# Editing a nanobody against a Sutterella RusA family endonuclease

The target is a RusA family crossover junction endodeoxyribonuclease from Sutterella, or possibly one domain of it. The site is a face of β-strands bordered by helices and loops, where hydrophobic side chains lie among polar and charged ones.

Target sequence: MHIFVEGEPQGKARPRVVRGHAYTPQKTRDYERLIASTFKQAAFREGFKPIKGPVELTIIARFPVPKSYSKKRREACLRGCEQPTKKPDFDNIAKACGDSLNGLAYDDDSQIVKSTITKIYHQIPGIDVFITSYKPDDS

Starting nanobody (VHH): EVQLVESGGGVVQPGGSLRLSCVASRIDFSIFISAWYRQTPGNQRDWLATIFHKDEITYADSVKGRFTVSRDNAKNTVYLQMNSLRPEDTALYYCRDFRGDYWGQGTLVTVSS

Computed backbone of the complex, before any changes:
């Protein structure tokens, strides 16, 4: 199943400690809720059944081109001549996405046995998430 | 300026095969991320498969084992080989490039008994 979640890619933030209390920033919680709600709507429309076995999770992270870039450089980014090499880190994106789908696409993200993340520049920032059953005899 | 052109659609009997082509222009194919989708009337486009720049391919569960994606970088072409076609595979088939949100015009596949 494929979903698109609009908005600049976010990673799972490390909990911040304020006066000895750990908390997750609200921006991170709101993003995870958006992923979950987007998945729920698509899953309902498509009759998606939670995957019981191994899962493959594939992500395309679409980053905005920095506003400071020239028009020429922006066009090169959008054609794929440059790649985004900025935060959030790829593992933090995967963690945010994987955690958001717990109890929805699968019971637990430990079921994810293969994951691929690709960062690209794009006019419409967001993440494309592809959720599929992993089959060892597939190429 | 960028164009994606699908071809190879047509009418085929159930159990038959078709090979779709997607030819791109004015794109650097060595780093493309391309995908195939299909659409039936009144429905959203359904994702079928994605091919990455290292020729790693991910298939939707609904088409695994029947559909195969391949790429010929020398011809700027991505292929969709469709085997064991069923009436429910009748749709308008689109190729897509994820870097610039480019889409083709689509090619119609009709599977009828």
């Amino acid at each position: 199943m494929h979903i698109f979640v609009e908005g600049e890619p976010q990673g799972k933030a490390r909990p911040r400690v304020v006066r000895g209390h750990a908390y997750t920033p609200q921006k991170t919680r709101d993003y995870e809720r958006l992923i979950a709600s987007t998945f729920k709507q698509a899953a309902f429309r498509e009759g998606f059944k939670p995957i019981k076995g191994p899962v493959e999770l594939t992500i395309i992270a679409r980053f905005p081109v920095p506003k400071s870039y020239s028009k020429k450089r922006r066009e090169a980014c959008l054609r794929g001549c440059e790649q985004p090499t900025k935060k959030p880190d790829f593992d933090n994106i995967a963690k945010a996405c994987g955690d958001s789908l717990n109890g929805l696409a699968y019971d637990d993200d430990s079921q994810i046995v293969k994951s691929t993340i690709t960062k690209i520049y794009h006019q419409i920032p967001g993440i494309d998430v592809f959720i599929t059953s992993y089959k060892p005899d597939d190429s | 300026e960028v164009q994606l052109v699908e071809s190879g659609g047509g009418v085929v009997q159930p159990g038959g095969s078709l090979r779709l082509s997607c030819v791109a222009s004015r794109i650097d194919f060595s780093i493309f991320i391309s995908a195939w989708y299909r659409q039936t009337p009144g429905n959203q486009r359904d994702w079928l498969a994605t091919i990455f720049h290292k020729d790693e391919i991910t298939y939707a569960d609904s088409v695994k084992g029947r559909f195969t994606v391949s790429r010929d970088n020398a011809k700027n072409t991505v292929y969709l080989q469709m085997n064991s076609l069923r009436p429910e595979d009748t749709a308008l088939y689109y190729c897509r490039d994820f870097r610039g949100d480019y889409w083709g015009q689509g090619t119609l596949v009709t599977v009828s008994s």

Every binding label here comes from a prediction, and the structures too are computed rather than measured. Numbering is sequential along each chain and follows no antibody scheme. Target residues are always marked as such, and all others belong to the binder.

Initially, framework W47 lies against target M1, H2, F130 and T132, while I33, F52 and F98, one from each CDR, meet target I60. Each variant is built on and compared with the reference, the best design so far.

## T to R at position 58 and R to L at position 99

Owing to these edits, the complex is predicted to weaken sharply. In CDR2, T58 only grazes target E56, T58 and T132, while R99 in CDR3 rests against target G80 and I120. The variant has no reliable pose, so its contacts cannot show which edit is responsible. The starting design remains the reference.

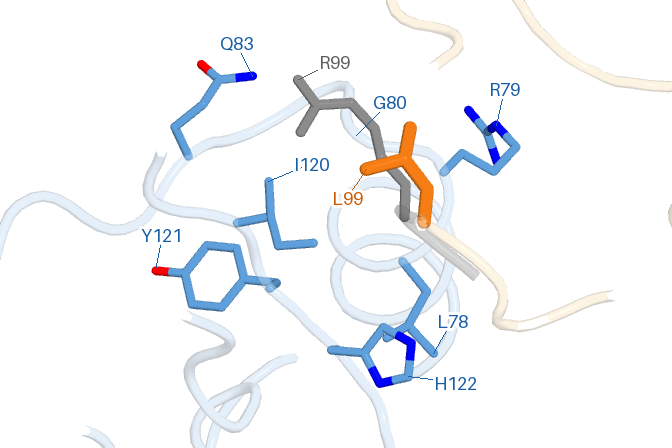
R to L at position 99 near target G80 and I120, with the old side chain gray, the new one orange and target residues blue. Throughout, dashed lines are the polar contacts of just the one model drawn; only those that persist from model to model count as bonds in the text.

## F to I at position 98

On the matter of this CDR3 edit, predicted binding suffers greatly. F98 covers target I60, D128 and F130, and its backbone hydrogen-bonds to target H122. With I98, no dependable pose emerges. Hydrophobicity alone seems insufficient here, perhaps because a short, β-branched side chain fits poorly. F98 stays.

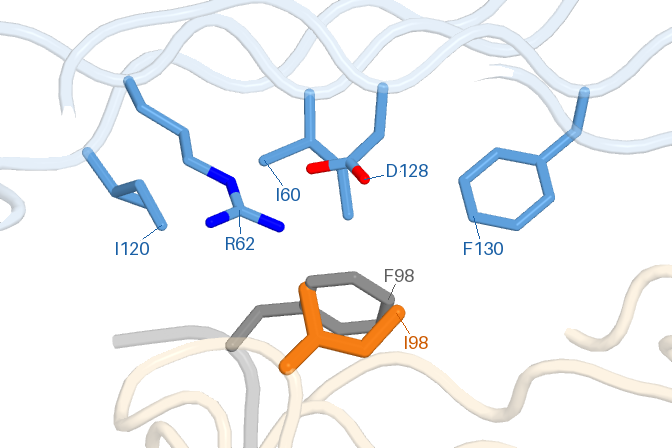
F to I at position 98, with target I60, D128 and F130.

## G to L at position 100

Predicted binding of the target after this edit improves greatly. G100 in CDR3 has no side chain and only brushes target H122, whereas L100 lies against target L78 and R79 in a helix. Leucine plausibly buries nonpolar surface on that leucine and the arginine's hydrocarbon stem. R26 also gains a backbone hydrogen bond with target R79, and D101 a salt bridge with target R62. This variant becomes the reference.

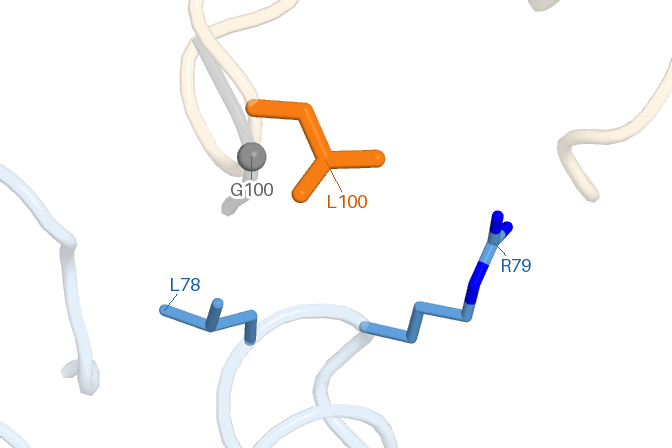
G to L at position 100, with target L78 and R79.

## I to L at position 33 and F to L at position 98

Under this variant, interaction with the target is expected to be strongly disfavoured. In CDR1, L33 meets target I60 just as I33 does. L98 keeps the backbone bond to target H122 but gives up the ring's packing on target H2, I60, D128 and F130. Hydrogen bonds from R26 to target R79 and from E56 to target T116 also disappear. The edits' effects cannot be separated, and neither is kept.

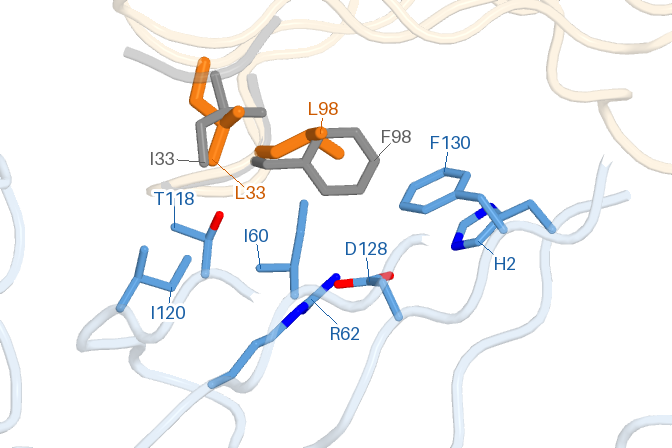
I to L at position 33 and F to L at position 98, with target H2, I60 and F130.

## F to E at position 98

Owing to this edit, the modelled complex weakens severely. No trustworthy pose remains to compare with the ring's contacts. A carboxylate would probably be costly to bury against target I60 and F130, and could be repelled by target D128. The reference is unchanged.

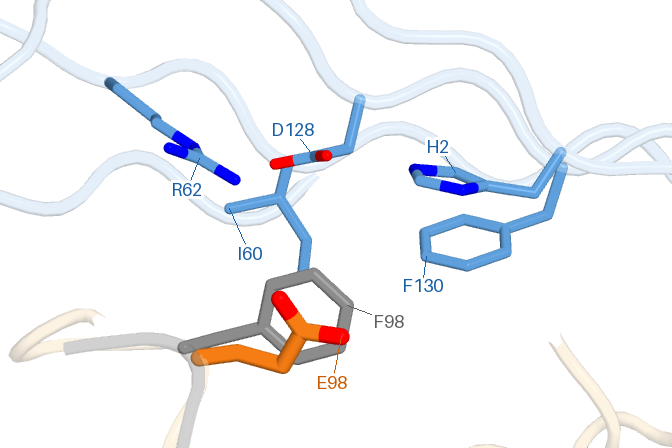
F to E at position 98, with target I60, D128 and F130.

## I to V at position 33 and F to R at position 98

On the matter of these edits, computed binding suffers heavily, and the pose is again uncertain. Both original residues contact target I60. Valine shortens one, while arginine brings a charge to a largely nonpolar patch. Either change could be harmful, and both are discarded.

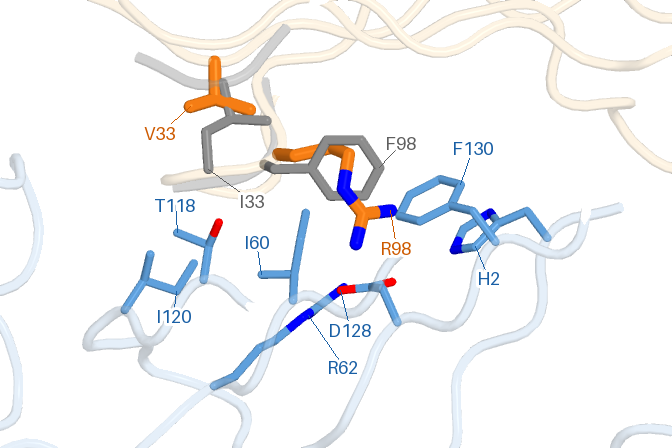
I to V at position 33 and F to R at position 98, laid onto the reference pose near target I60 and F130.

## T to S at position 58 and L to H at position 100

Predicted binding after these edits deteriorates sharply. S58, like T58, hardly reaches the target. H100 only skims target L78 and H122, losing leucine's snug fit on the helix. I33 gains contact with target T118, but R26 loses its bond to target R79 and D61 its packing on target T132. The more polar residue at 100 is a plausible cause, though it is not isolated. Neither edit is retained.

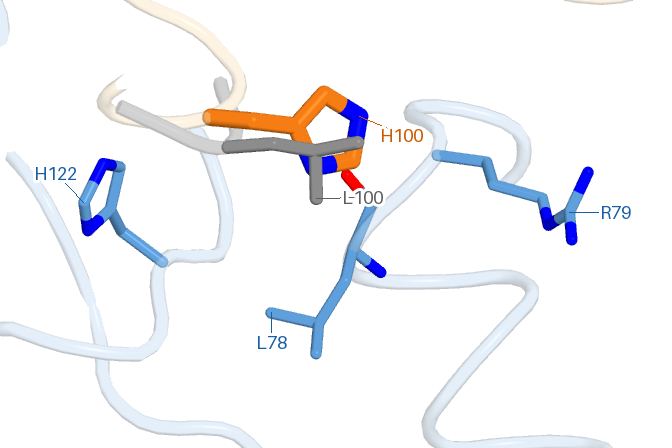
L to H at position 100, with target L78, R79 and H122.

## R to H at position 96 and R to F at position 99

Under this CDR3 variant, the predicted interaction is heavily disfavoured. H96 removes a positive charge near target R62 but makes no lasting contact. F99 keeps the contact with target G80 and adds target I120. These apparent gains come with losses: R26 with target R79, F98 with target H2, and the D101 salt bridge with target R62. The loop may sit differently as a whole. The reference stands.

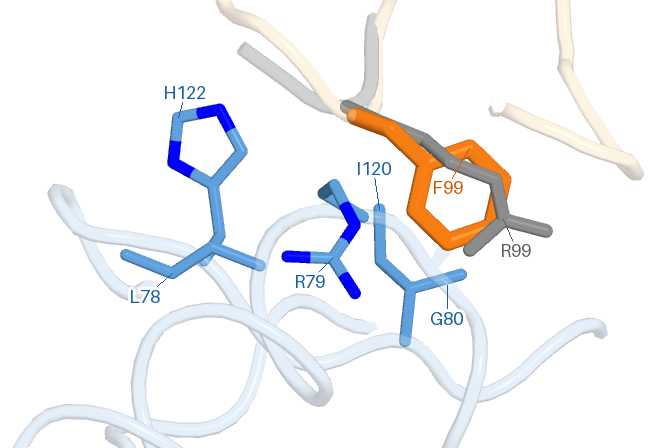
R to F at position 99, with target G80 and I120.

## F to P at position 32 and F to L at position 98

Owing to this pair, the complex is expected to weaken greatly. F32 in CDR1 leans on target R79, while P32 has no stable partner. L98 retains only target I60 from the ring's contacts. R99 picks up target I120, but the R26 bond to target R79 goes. Both edits remove packing, and proline may also distort its loop. Both are dropped.

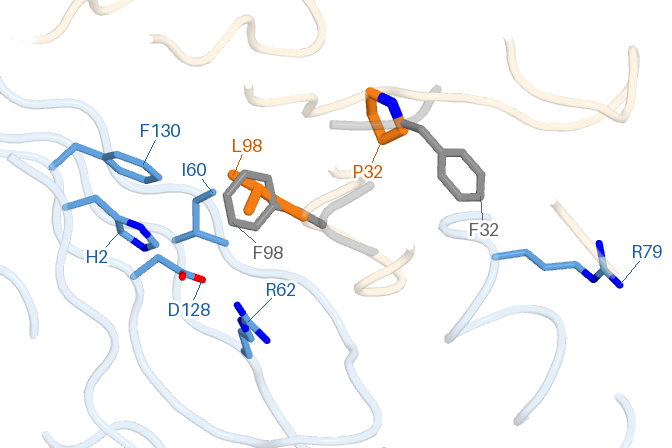
F to P at position 32 and F to L at position 98, with target I60, R79 and F130.

## L to K at position 100

On the matter of this edit, modelled binding suffers badly. K100 forms a salt bridge with target E75 in place of leucine's packing on target L78 and R79. R99 now rests on target R79, but R26 loses its bond there, E56 its bond to target T116, and F98 its contact with target H2. An exposed ion pair appears to be a poor trade for nonpolar burial. L100 stays.

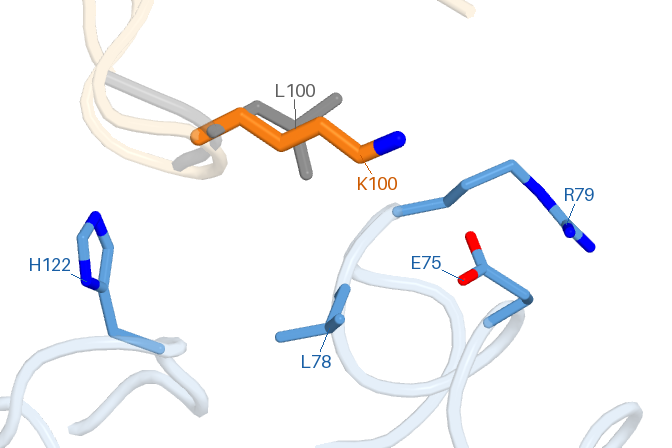
L to K at position 100, with target E75, L78 and R79.

## F to V at position 32 and T to N at position 58

Computed binding after these edits deteriorates greatly. V32 loses the ring's contact with target R79, while N58 turns a glancing contact into a hydrogen bond with target T58. I33 reaches target T118, and D46 no longer sits near the like-charged target E46. However, F98 leaves target H2 and the D101 salt bridge breaks. The gains seem unable to offset the losses, and the reference is unchanged.

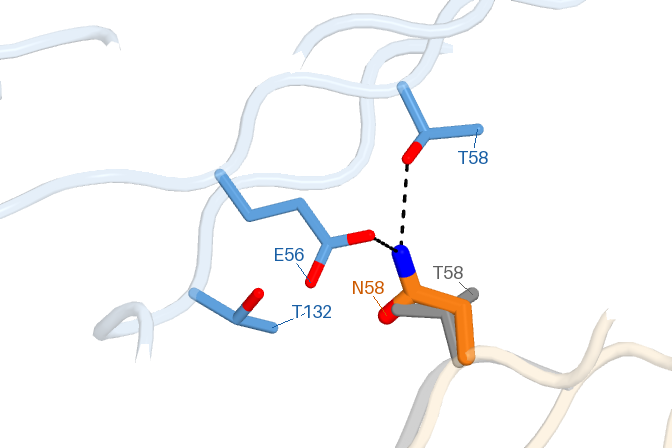
T to N at position 58, with target E56, T58 and T132.

## I to L at position 31 and F to M at position 98

Under this variant, interaction with the target is predicted to be favoured. L31 in CDR1 grazes target R79, as I31 does. M98 keeps the backbone bond to target H122 and the packing on target D128, but not the ring's other contacts. Flexible, unbranched methionine may fit where isoleucine does not, but the contacts do not explain the gain, and neither edit can take sole credit. Both enter the reference.

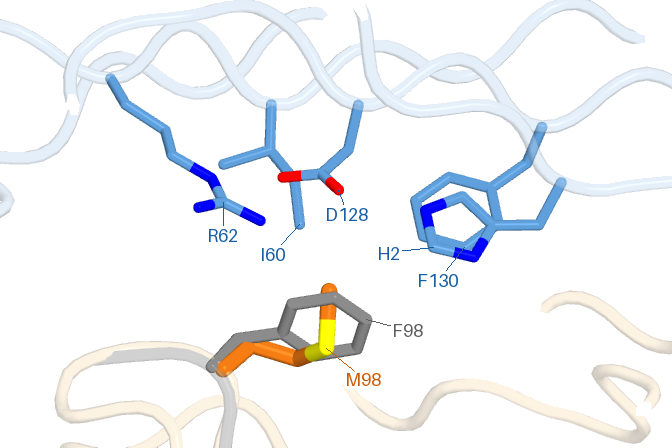
F to M at position 98, with target I60, D128 and F130.

## L to W at position 31 and D to E at position 101

Owing to these edits, the predicted complex weakens. Despite its size, W31 only brushes target G80. In CDR3, E101 preserves aspartate's salt bridge with target R62 and hydrogen bond with target H122, and also packs against that histidine. M98 gains target I60 and F130, and R99 gains target I120. The added contacts leave the decline unexplained, and neither edit is kept.

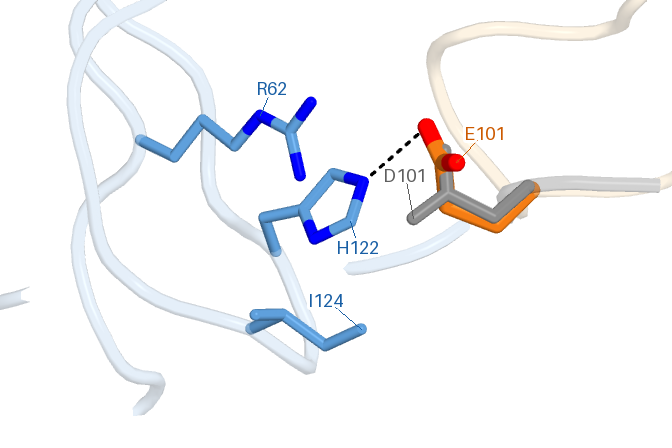
D to E at position 101, with target R62 and H122.

## L to G at position 31

On the matter of this edit, predicted binding suffers. Leucine's light touch on target R79 disappears, while K64 gains contact with target K135. So small a loss suggests an indirect effect, perhaps a looser CDR1 with glycine. L31 stays.

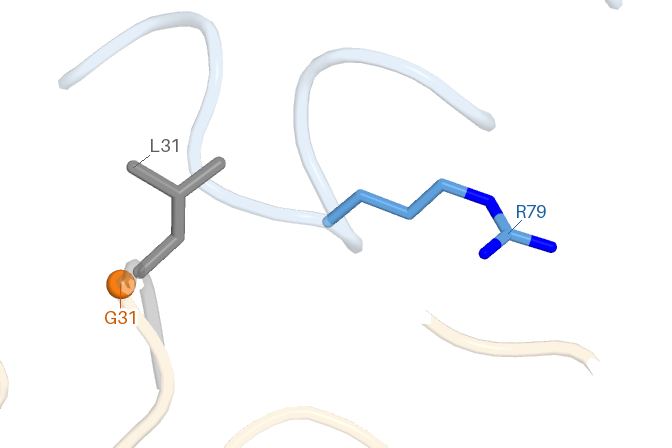
L to G at position 31, with target R79.

## T to I at position 58 and R to N at position 99

Modelled binding after these edits improves. I58 packs against target T58 and F130, where threonine makes only passing contact. Replacing a hydroxyl with an ethyl group plausibly extends the nonpolar interface. N99 gives up packing on target G80 but keeps the backbone bond to target H122. I33 also reaches target T118, and M98 target I60. The credit belongs to the pair, which is carried into the reference.

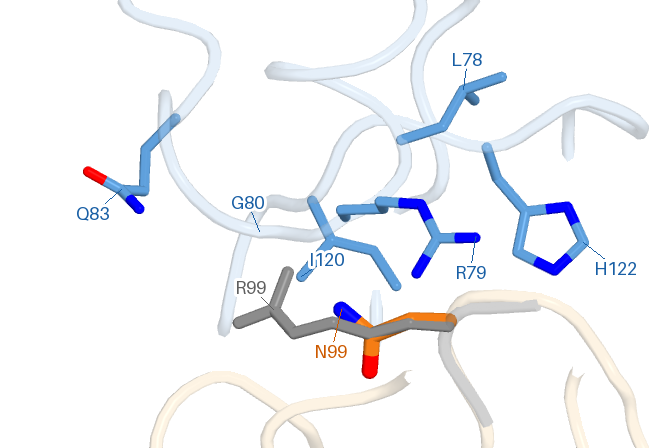
R to N at position 99, with target G80, I120 and H122.

## F to I at position 32

Under this variant, the predicted interaction is essentially unaffected. I32 has only marginal contact with target R79, but L100 now packs there and F52 reaches target T118, while M98 loses target I60. These shifts may cancel, and the ring appears dispensable in this background. The reference keeps F32.

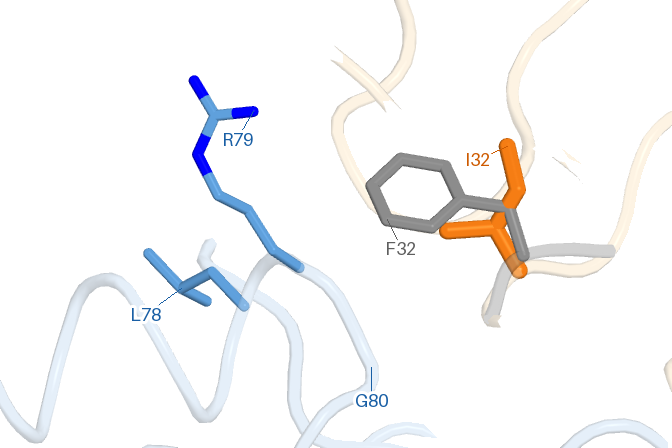
F to I at position 32, with target L78, R79 and G80.

## E to R at position 56

Owing to this CDR2 edit, the complex is expected to stay about as strong as before. E56 pairs with target K114 while lying near the like-charged target E56. R56 reverses this, pairing with target E56 and lying near target K114, so either charge meets both attraction and repulsion. R56 also packs on and hydrogen-bonds to target T116, while Q44 loses its hydrogen bond to target R45. The reference keeps E56.

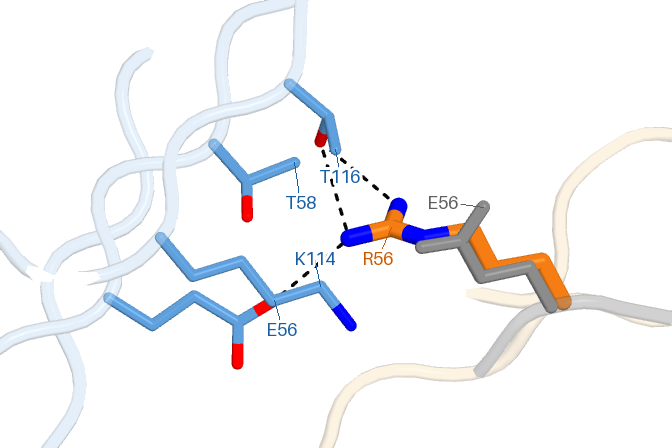
E to R at position 56, with target E56, K114 and T116.

## L to D at position 31 and T to D at position 50

On the matter of these edits, predicted binding suffers severely. In the reference, L31 rests on target G80 and T50, in CDR2, on target F130. The variant yields no credible pose. Burying a carboxylate at either spot could be costly, particularly against an aromatic ring, but the two are not tested apart. Neither is kept.

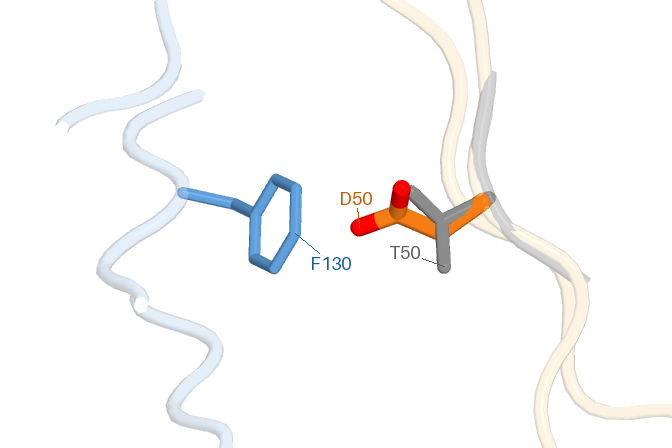
T to D at position 50, laid onto the reference pose beside target F130.

## The resulting design

The best design carries I to L at position 31, T to I at position 58, F to M at position 98, R to N at position 99 and G to L at position 100. It has a confidently modelled interface and is predicted to bind far better than the start.

Final sequence: EVQLVESGGGVVQPGGSLRLSCVASRIDFSLFISAWYRQTPGNQRDWLATIFHKDEIIYADSVKGRFTVSRDNAKNTVYLQMNSLRPEDTALYYCRDMNLDYWGQGTLVTVSS

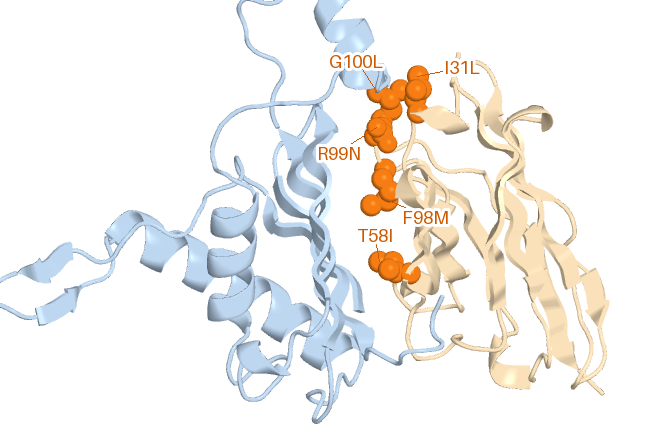
The whole final complex, with the target pale blue, the binder pale orange and side chains that differ from the start as orange spheres.

## What this target wants from a binder

The predictions favor nonpolar coverage of the strands around target T58, I60 and F130, supplied by I33, W47, T50, F52, I58 and M98. Position 98 is selective: phenylalanine and methionine serve, isoleucine and glutamate fare poorly alone, and leucine and arginine appear only in much weaker paired variants. Isoleucine at 58 is favored together with asparagine at 99.

At the helix bearing target L78 and R79, the predictions favor leucine at 100, the clearest gain from a single edit. Leucine is preferred to glycine at 31, and position 32 accepts phenylalanine or isoleucine.

Polar contacts surround this core: D101 with target R62 and H122, the backbones of 98 and 99 with target H122, R26 with target R79, Y37 with target H2, and D61 and K64 with target S133. Most of these side chains are never edited, so their individual importance is unknown. Position 56 tolerates either charge.

The predictions argue against placing charge on the nonpolar patches reached by 98 and 100, and against trading that packing for a salt bridge. An added contact is not enough to predict stronger binding, since several variants gain one and still fall behind.